Q: The target is 5-formyltetrahydrofolate cyclo-ligase from Bacteroidota: MLEKLEQHPKFASARTVLLYYSLDDEVQTHDFVEKWHRQKTVLLPVVKGDELELRIYTGRQNLKIGEAYHIEEPTGEAFTAYEKIDLAIIPGVSFDARGNRLGRGKGYYDKLLPLLHSYNIGICYNFQINEKLPVEPFDRRMDEVWTENGILK

The starting design is an 88-residue minibinder: SRMLSNEEFDALFERFLERFDEEFDKYLRRHGKDPEGEESQRDRRRMKRELRDFFRTARKRFKESGSLQDQEGFLRWLEKGPKNMFKR

Modelled complex:
Amino acid sequence: MLEKLEQHPKFASARTVLLYYSLDDEVQTHDFVEKWHRQKTVLLPVVKGDELELRIYTGRQNLKIGEAYHIEEPTGEAFTAYEKIDLAIIPGVSFDARGNRLGRGKGYYDKLLPLLHSYNIGICYNFQINEKLPVEPFDRRMDEVWTENGILK
Amino acid sequence: SRMLSNEEFDALFERFLERFDEEFDKYLRRHGKDPEGEESQRDRRRMKRELRDFFRTARKRFKESGSLQDQEGFLRWLEKGPKNMFKR
């Protein structure tokens, strides 16, 4: 899946990308993040209070286990120039073919996505695709949705 | 592997929801919130409703497609999902 994403025109031209550092139940991103941080500015989200703070990923040696969630977190510089993010790879519990997203219910990406000017690609496993997700007014849809079986949107 | 019956799926999902409640309570306390508070219970009901809708549509889709690969992925997600829901 991610090997094909490398060939996407929006990814190829992107200088600053927002990725995620996968949990074991998500499409795995650790090697992709490590590969591309040398060639692009790669941002990873960190939970800070009720919001996501974006930090620059500077290599595996610069991750540390966060006290609150006991997961690996980047320790690089905070990044607040959201308008400069060219492309974002977004996880979710579910997506549909229209680009609607179901998150983990805590609203982190729901608060972040309106601030982004990026091209947004949702990725998940095929089993996470639904026919029709509920939508709220002003929810931001993904520009594309990808699974291991191909592009749905 | 074989396609599970509706009853088998339902039992696994109810176990998932029990574990969800346990992990949500831990999350709420970690964030200084009362698990029995009105806001917390409202969030719990909303999140569980969304998960039930996801589960119901996933079950229907697997049975219609017959995809054992999708079922296996979903079962692994159910096993790990409650704890992972609250890691971020």

Where do they meet?

A: The binder's second and third helices cover target Val93, Leu102 and the stretch around Phe127. Its first helix and tail reach target loops bearing Leu23 to Glu26, Tyr69, and Arg104 to Lys106. Every structure and outcome here is computed, and none is measured.

Q: Taking the start as the current lead, what does Glu50Tyr do?

A: Binder Glu50, in helix 2, rests against target Leu102. The mutant comes out far behind in the prediction. Tyrosine still meets Leu102, but two polar links disappear elsewhere, so the bulky ring may shift the binder's seating.

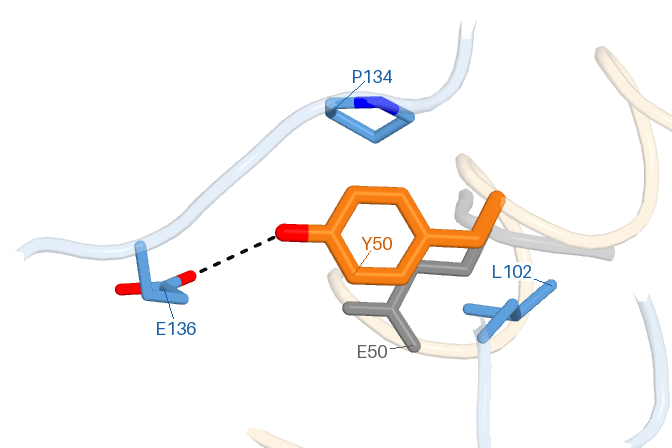
Glu50Tyr beside target Leu102, with the old side chain gray, the new one orange and target residues blue. The close-ups each come from a single predicted structure, whose polar contacts are dashed; only those that persist from model to model count as bonds in the text.

Q: And Arg30Val + Gly73Trp + Met85Gln?

A: Arg30 in helix 1 contacts target Tyr69; in helix 3, Gly73 grazes target Phe127 and Met85 meets target Arg104 and Lys106. The mutant scores about level with the current lead. Tryptophan covers target Tyr125 and Phe127, while valine and glutamine make only faint contact, so gains and losses may cancel.

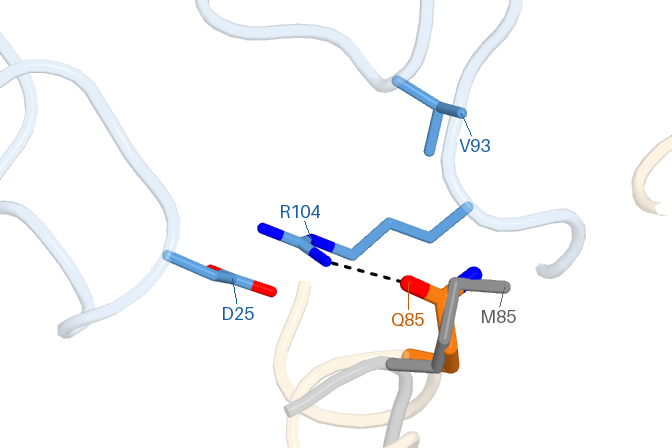
Met85Gln with target Asp25, Val93 and Arg104.

Q: What about Phe54Ile + Lys80Tyr?

A: Phe54 in helix 2 nestles among target Val93, Ser94, Gln128 and Asn130, and Lys80 in helix 3 forms a salt bridge with target Asp24. By the model, binding is less likely. Isoleucine keeps only Ser94, and tyrosine touches Asp24 without pairing charges. Either loss could matter.

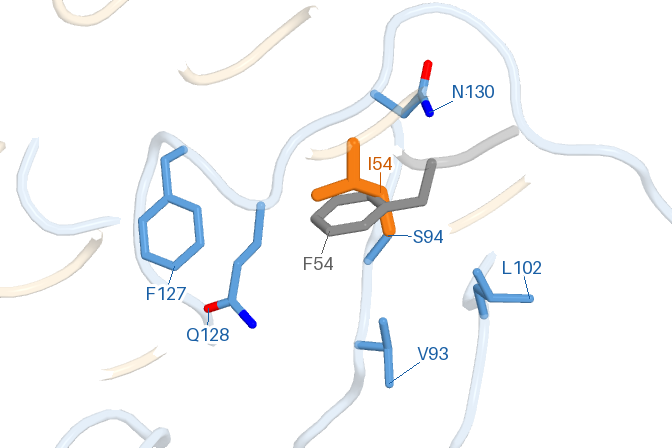
Phe54Ile among target Val93, Ser94, Gln128 and Asn130.

Q: How does Asp70Asn + Met85Leu + Phe86Tyr fare?

A: Asp70 in helix 3 hydrogen-bonds to target Asn126, Met85 lies against target Arg104, and Phe86 in the tail brushes target Tyr69 and Lys106. This scores far below the current lead. The model cannot place the mutant reliably, leaving no contacts to explain why.

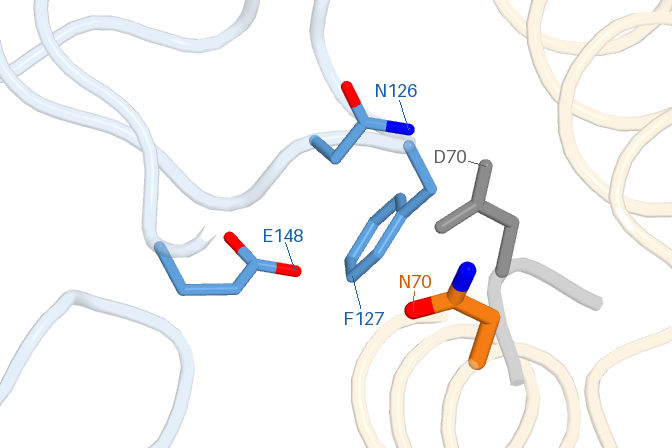
Asp70Asn with target Asn126, Phe127 and Glu148.

Q: And Arg46Asn + Thr57Arg, in helix 2?

A: Arg46 hydrogen-bonds to the backbone of target Gly105, and Thr57 touches target Asn130. The pair comes out behind in the prediction. The new arginine bonds to the backbone of target Lys132, but asparagine has no stable partner, probably being too short to reach Gly105.

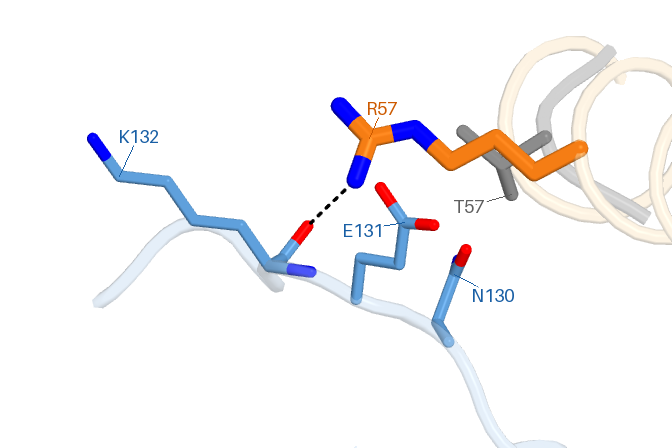
Thr57Arg beside target Asn130, Glu131 and Lys132.

Q: What happens with Arg88Trp?

A: The binder's terminal Arg88 touches target Leu23, pairs with Glu26 and bonds through its backbone to Lys106. The mutant scores below the current lead. Tryptophan moves to target Val47 and Ile71, and that hydrophobic contact apparently cannot replace the polar links.

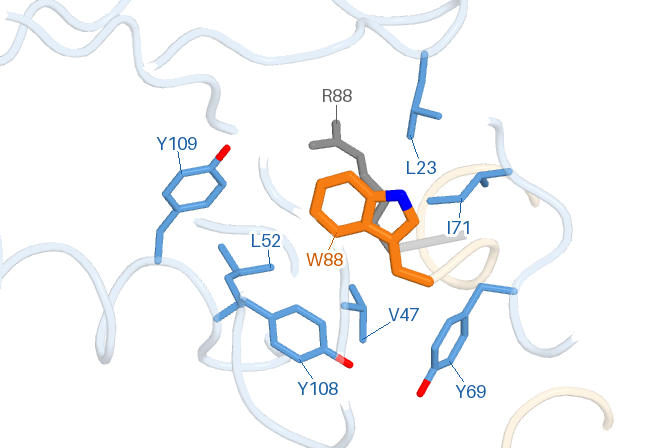
Arg88Trp with target Leu23, Val47 and Ile71.

Q: And Thr57Ser + Gly73His?

A: Thr57 leans on target Asn130, while Gly73 hardly reaches target Phe127. This mutant comes out ahead in the prediction and becomes the current lead. Serine hydrogen-bonds to Asn130, histidine lies against target Tyr125 and Phe127, and binder Phe54 now meets Phe127 too. The new bond or the filled space could be responsible.

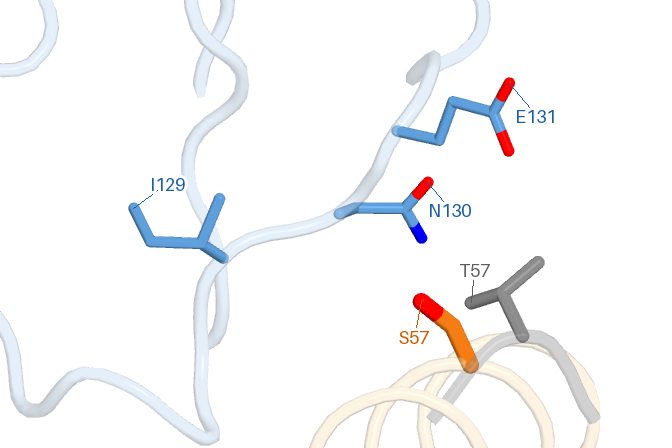
Thr57Ser beside target Ile129, Asn130 and Glu131.

Q: From there, what does Ser57Tyr + His73Lys + Trp77Leu do?

A: It replaces both new residues, along with Trp77 of helix 3, which contacts target Phe127. The model makes it far less likely to bind. Lysine gains a salt bridge to target Glu148, but tyrosine loses the Asn130 hydrogen bond. Leucine still touches Phe127, though it may cover the ring less well.

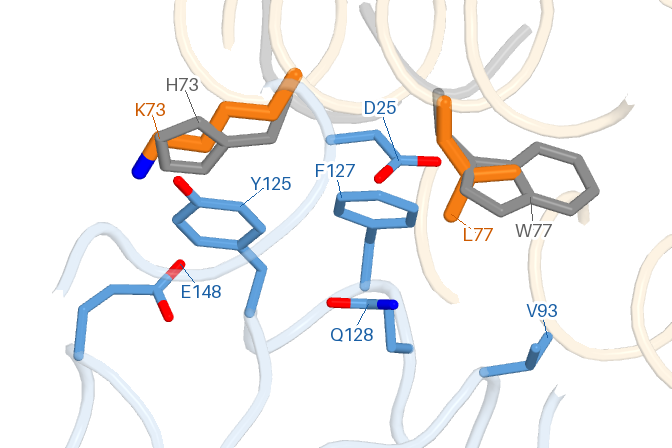
His73Lys + Trp77Leu with target Tyr125, Phe127 and Glu148.

Q: What about Tyr27Asn + Phe54Tyr + His73Tyr?

A: Tyr27 in helix 1 rests on target Lys106, while Phe54 and His73 both contact target Phe127. The prediction puts this far behind. Both new tyrosines keep the old contacts, and binder Tyr54 adds a bond to Phe127's backbone. Asparagine only skims Lys106, and binder Met85 and Arg88 lose their backbone bonds to it, suggesting a looser hold on that loop.

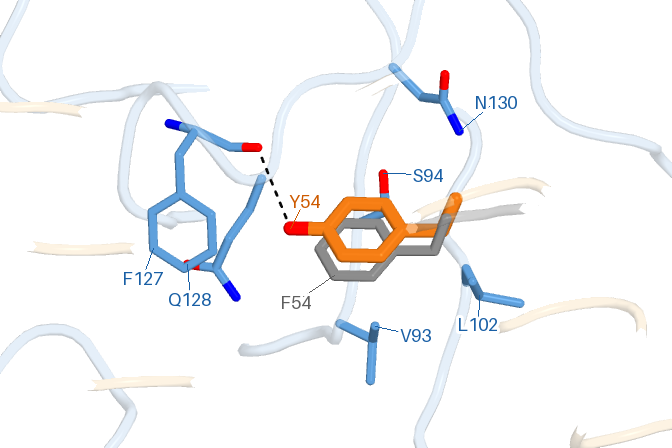
Phe54Tyr among target Val93, Ser94, Phe127 and Gln128.

Q: And Ser57Leu + Asp70His + Trp77Ser?

A: The old residues engage target Asn130, Asn126 and Phe127, respectively. The mutant scores far below the current lead, and its placement is uncertain. Replacing two hydrogen-bonding residues and a large aromatic together plausibly removes too much support.

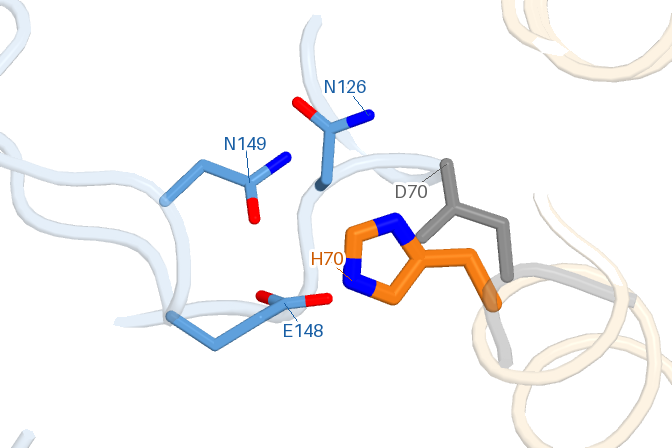
Asp70His, laid onto the earlier design's pose, with target Asn126, Glu148 and Asn149.

Q: How about Arg30Val + Glu50Pro + Phe54Tyr?

A: Arg30 meets target Tyr69, Glu50 meets target Leu102, and Phe54 sits by target Val93 and Phe127. Binding is far less likely, by the model, and no dependable arrangement emerges. Proline may disrupt helix 2, although its effect is not isolated.

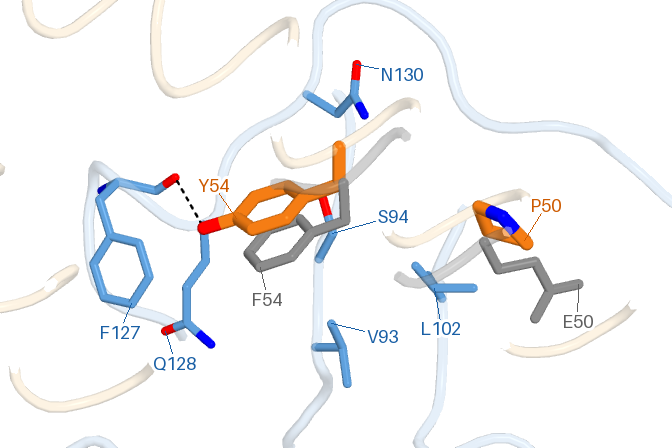
Glu50Pro + Phe54Tyr with target Val93, Leu102 and Phe127.

Q: What does Arg61Val + His73Leu do?

A: Arg61 in helix 2 hydrogen-bonds to target Asn126 and lies along Phe127 and Ile129; His73 covers target Tyr125 and Phe127. The prediction is essentially unchanged. Leucine preserves histidine's contacts, while valine scarcely reaches the target, so the arginine's bonds seem dispensable in this combination.

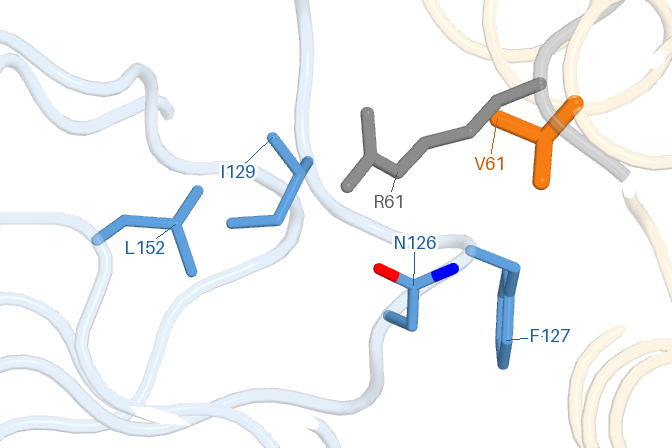
Arg61Val beside target Asn126, Phe127 and Ile129.

Q: And Phe54Ile + His73Lys?

A: Both old rings touch target Phe127. This mutant scores below the current lead. Lysine again pairs with target Glu148, while isoleucine contacts target Val93, Ser94 and Leu102 but misses Phe127 and Gln128. A short, branched side chain probably cannot span this patch.

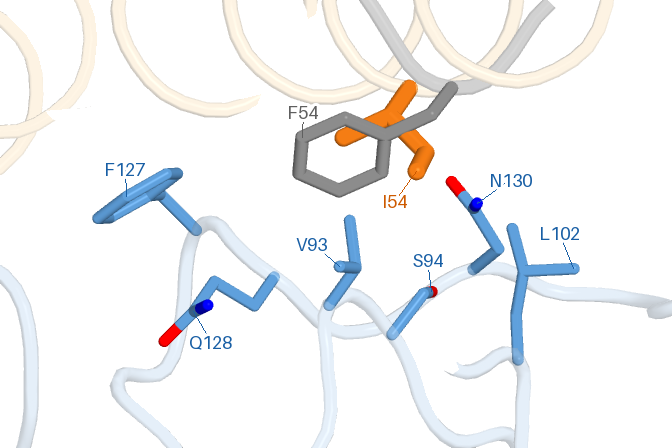
Phe54Ile with target Val93, Ser94, Leu102 and Phe127.

Q: What about Ser57Thr + Asp70His + His73Met?

A: Ser57 and Asp70 bond to target Asn130 and Asn126, and His73 rests on target Tyr125 and Phe127. The combination comes out far behind in the prediction. Methionine keeps those aromatic neighbors, but threonine merely touches Asn130, and the new histidine bonds to target Glu148 instead of Asn126. Losing the bonds to both asparagines may contribute, though Arg61Val + His73Leu loses them without penalty.

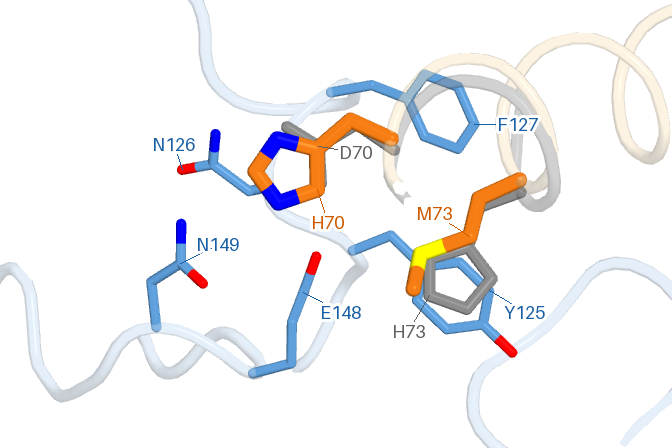
Asp70His + His73Met with target Tyr125, Asn126, Phe127 and Glu148.

Q: How does Phe74Leu fare?

A: Phe74 in helix 3 sits against target Phe127. The mutant is more likely to bind, by the model, and becomes the current lead. Leucine keeps that contact, and binder Arg30 gains one with target Ala68. A smaller side chain might ease crowding around Phe127, but the contacts do not settle it.

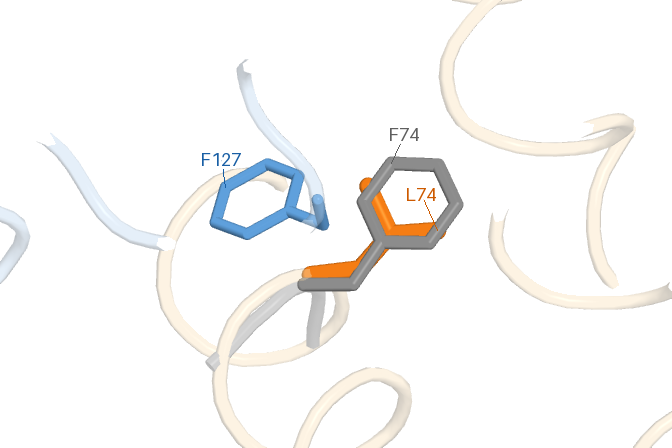
Phe74Leu against target Phe127.

Q: And Phe54His + Ser57Asn + Asp70His?

A: Phe54 spans target Val93, Ser94, Phe127 and Gln128, while Ser57 and Asp70 bond to the target's two asparagines. This scores far below the current lead. Binder Asn57 bonds to the backbone of target Ile129, but His54 loses target Ser94 and His70 loses target Asn126. A smaller, more polar ring may suit position 54 poorly, though the three effects cannot be separated.

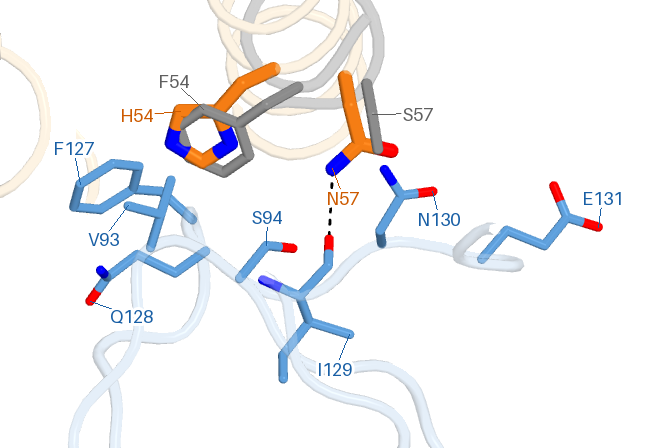
Phe54His + Ser57Asn with target Val93, Ser94, Ile129 and Asn130.

Q: What does Lys33Glu do?

A: Lys33, in a binder loop, has no lasting target contact. The mutant comes out about even, so the current lead stays. Glutamate just reaches target Lys106, which gains a salt bridge with binder Asp43 but loses its bond to the backbone of binder Met85, perhaps an equal trade.

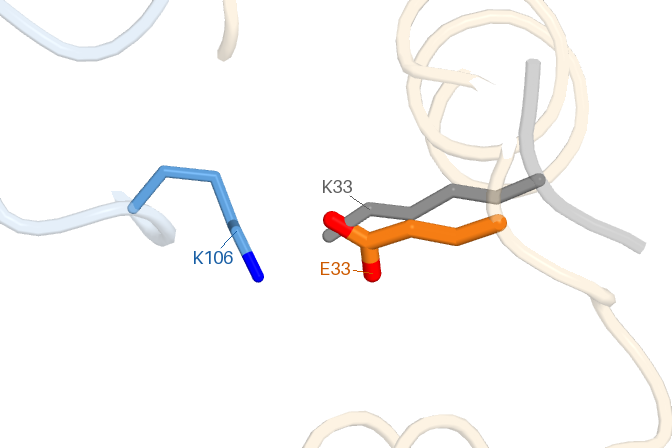
Lys33Glu near target Lys106.

Q: And Lys33Glu + Phe62Val + Leu74Phe?

A: In the current lead, neither Lys33 nor Phe62 of helix 2 holds the target steadily, and Leu74 touches target Phe127. The mutant scores above that design and replaces it. The restored phenylalanine contacts Phe127, valine grazes it, and the same trade occurs at target Lys106. Since Lys33Glu alone is neutral and Leu74Phe undoes a gain, Phe62Val may help by making room near Phe127, but it never appears alone.

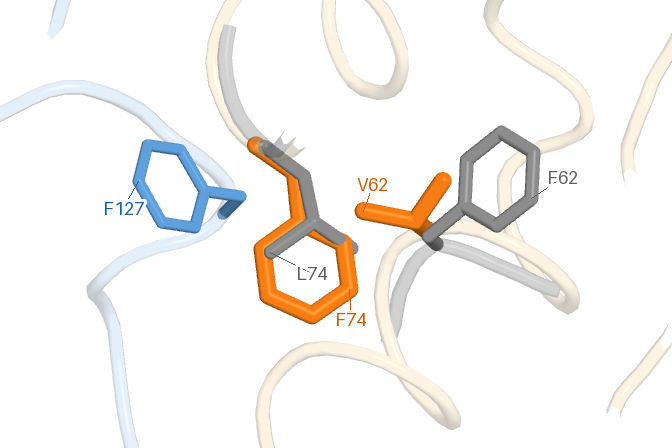
Phe62Val + Leu74Phe around target Phe127.

Q: Which design is best overall?

A: That one, which comes out far ahead of the start, with a confidently predicted interface. It carries Lys33Glu + Thr57Ser + Phe62Val + Gly73His: SRMLSNEEFDALFERFLERFDEEFDKYLRRHGEDPEGEESQRDRRRMKRELRDFFRSARKRVKESGSLQDQEHFLRWLEKGPKNMFKR

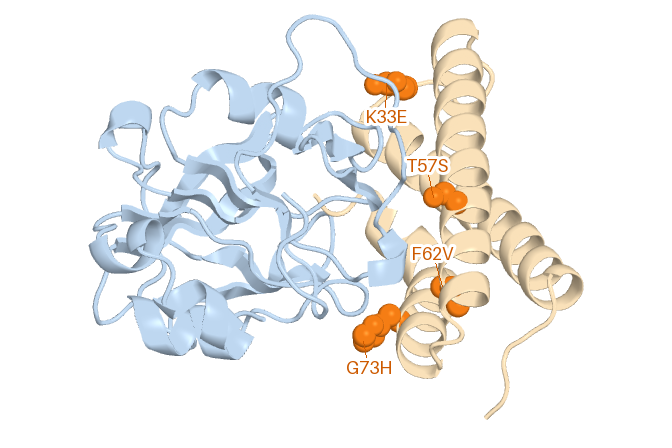
The whole final complex, with the target pale blue, the binder pale orange and side chains that differ from the start as orange spheres.

Q: So what does this target want from a binder?

A: The predictions favor surrounding target Phe127 with binder Phe54, Trp77, a hydrophobic residue at 74 and a side chain such as histidine at 73. They prefer a smaller aliphatic residue at either 62 or 74 to phenylalanine at both. Among polar binder residues, they favor Ser57 and Asp70 facing target Asn130 and Asn126, Arg46 reaching target Gly105, Glu50 beside target Leu102, and Arg88 pairing with target Glu26.

The clearest things to avoid are tyrosine at 50 and tryptophan at 88, each of which falls behind alone. Every mutant replacing binder Phe54, Asp70 or Trp77 also scores lower, though always alongside other mutations. An added salt bridge or hydrogen bond is no guarantee of better predicted binding.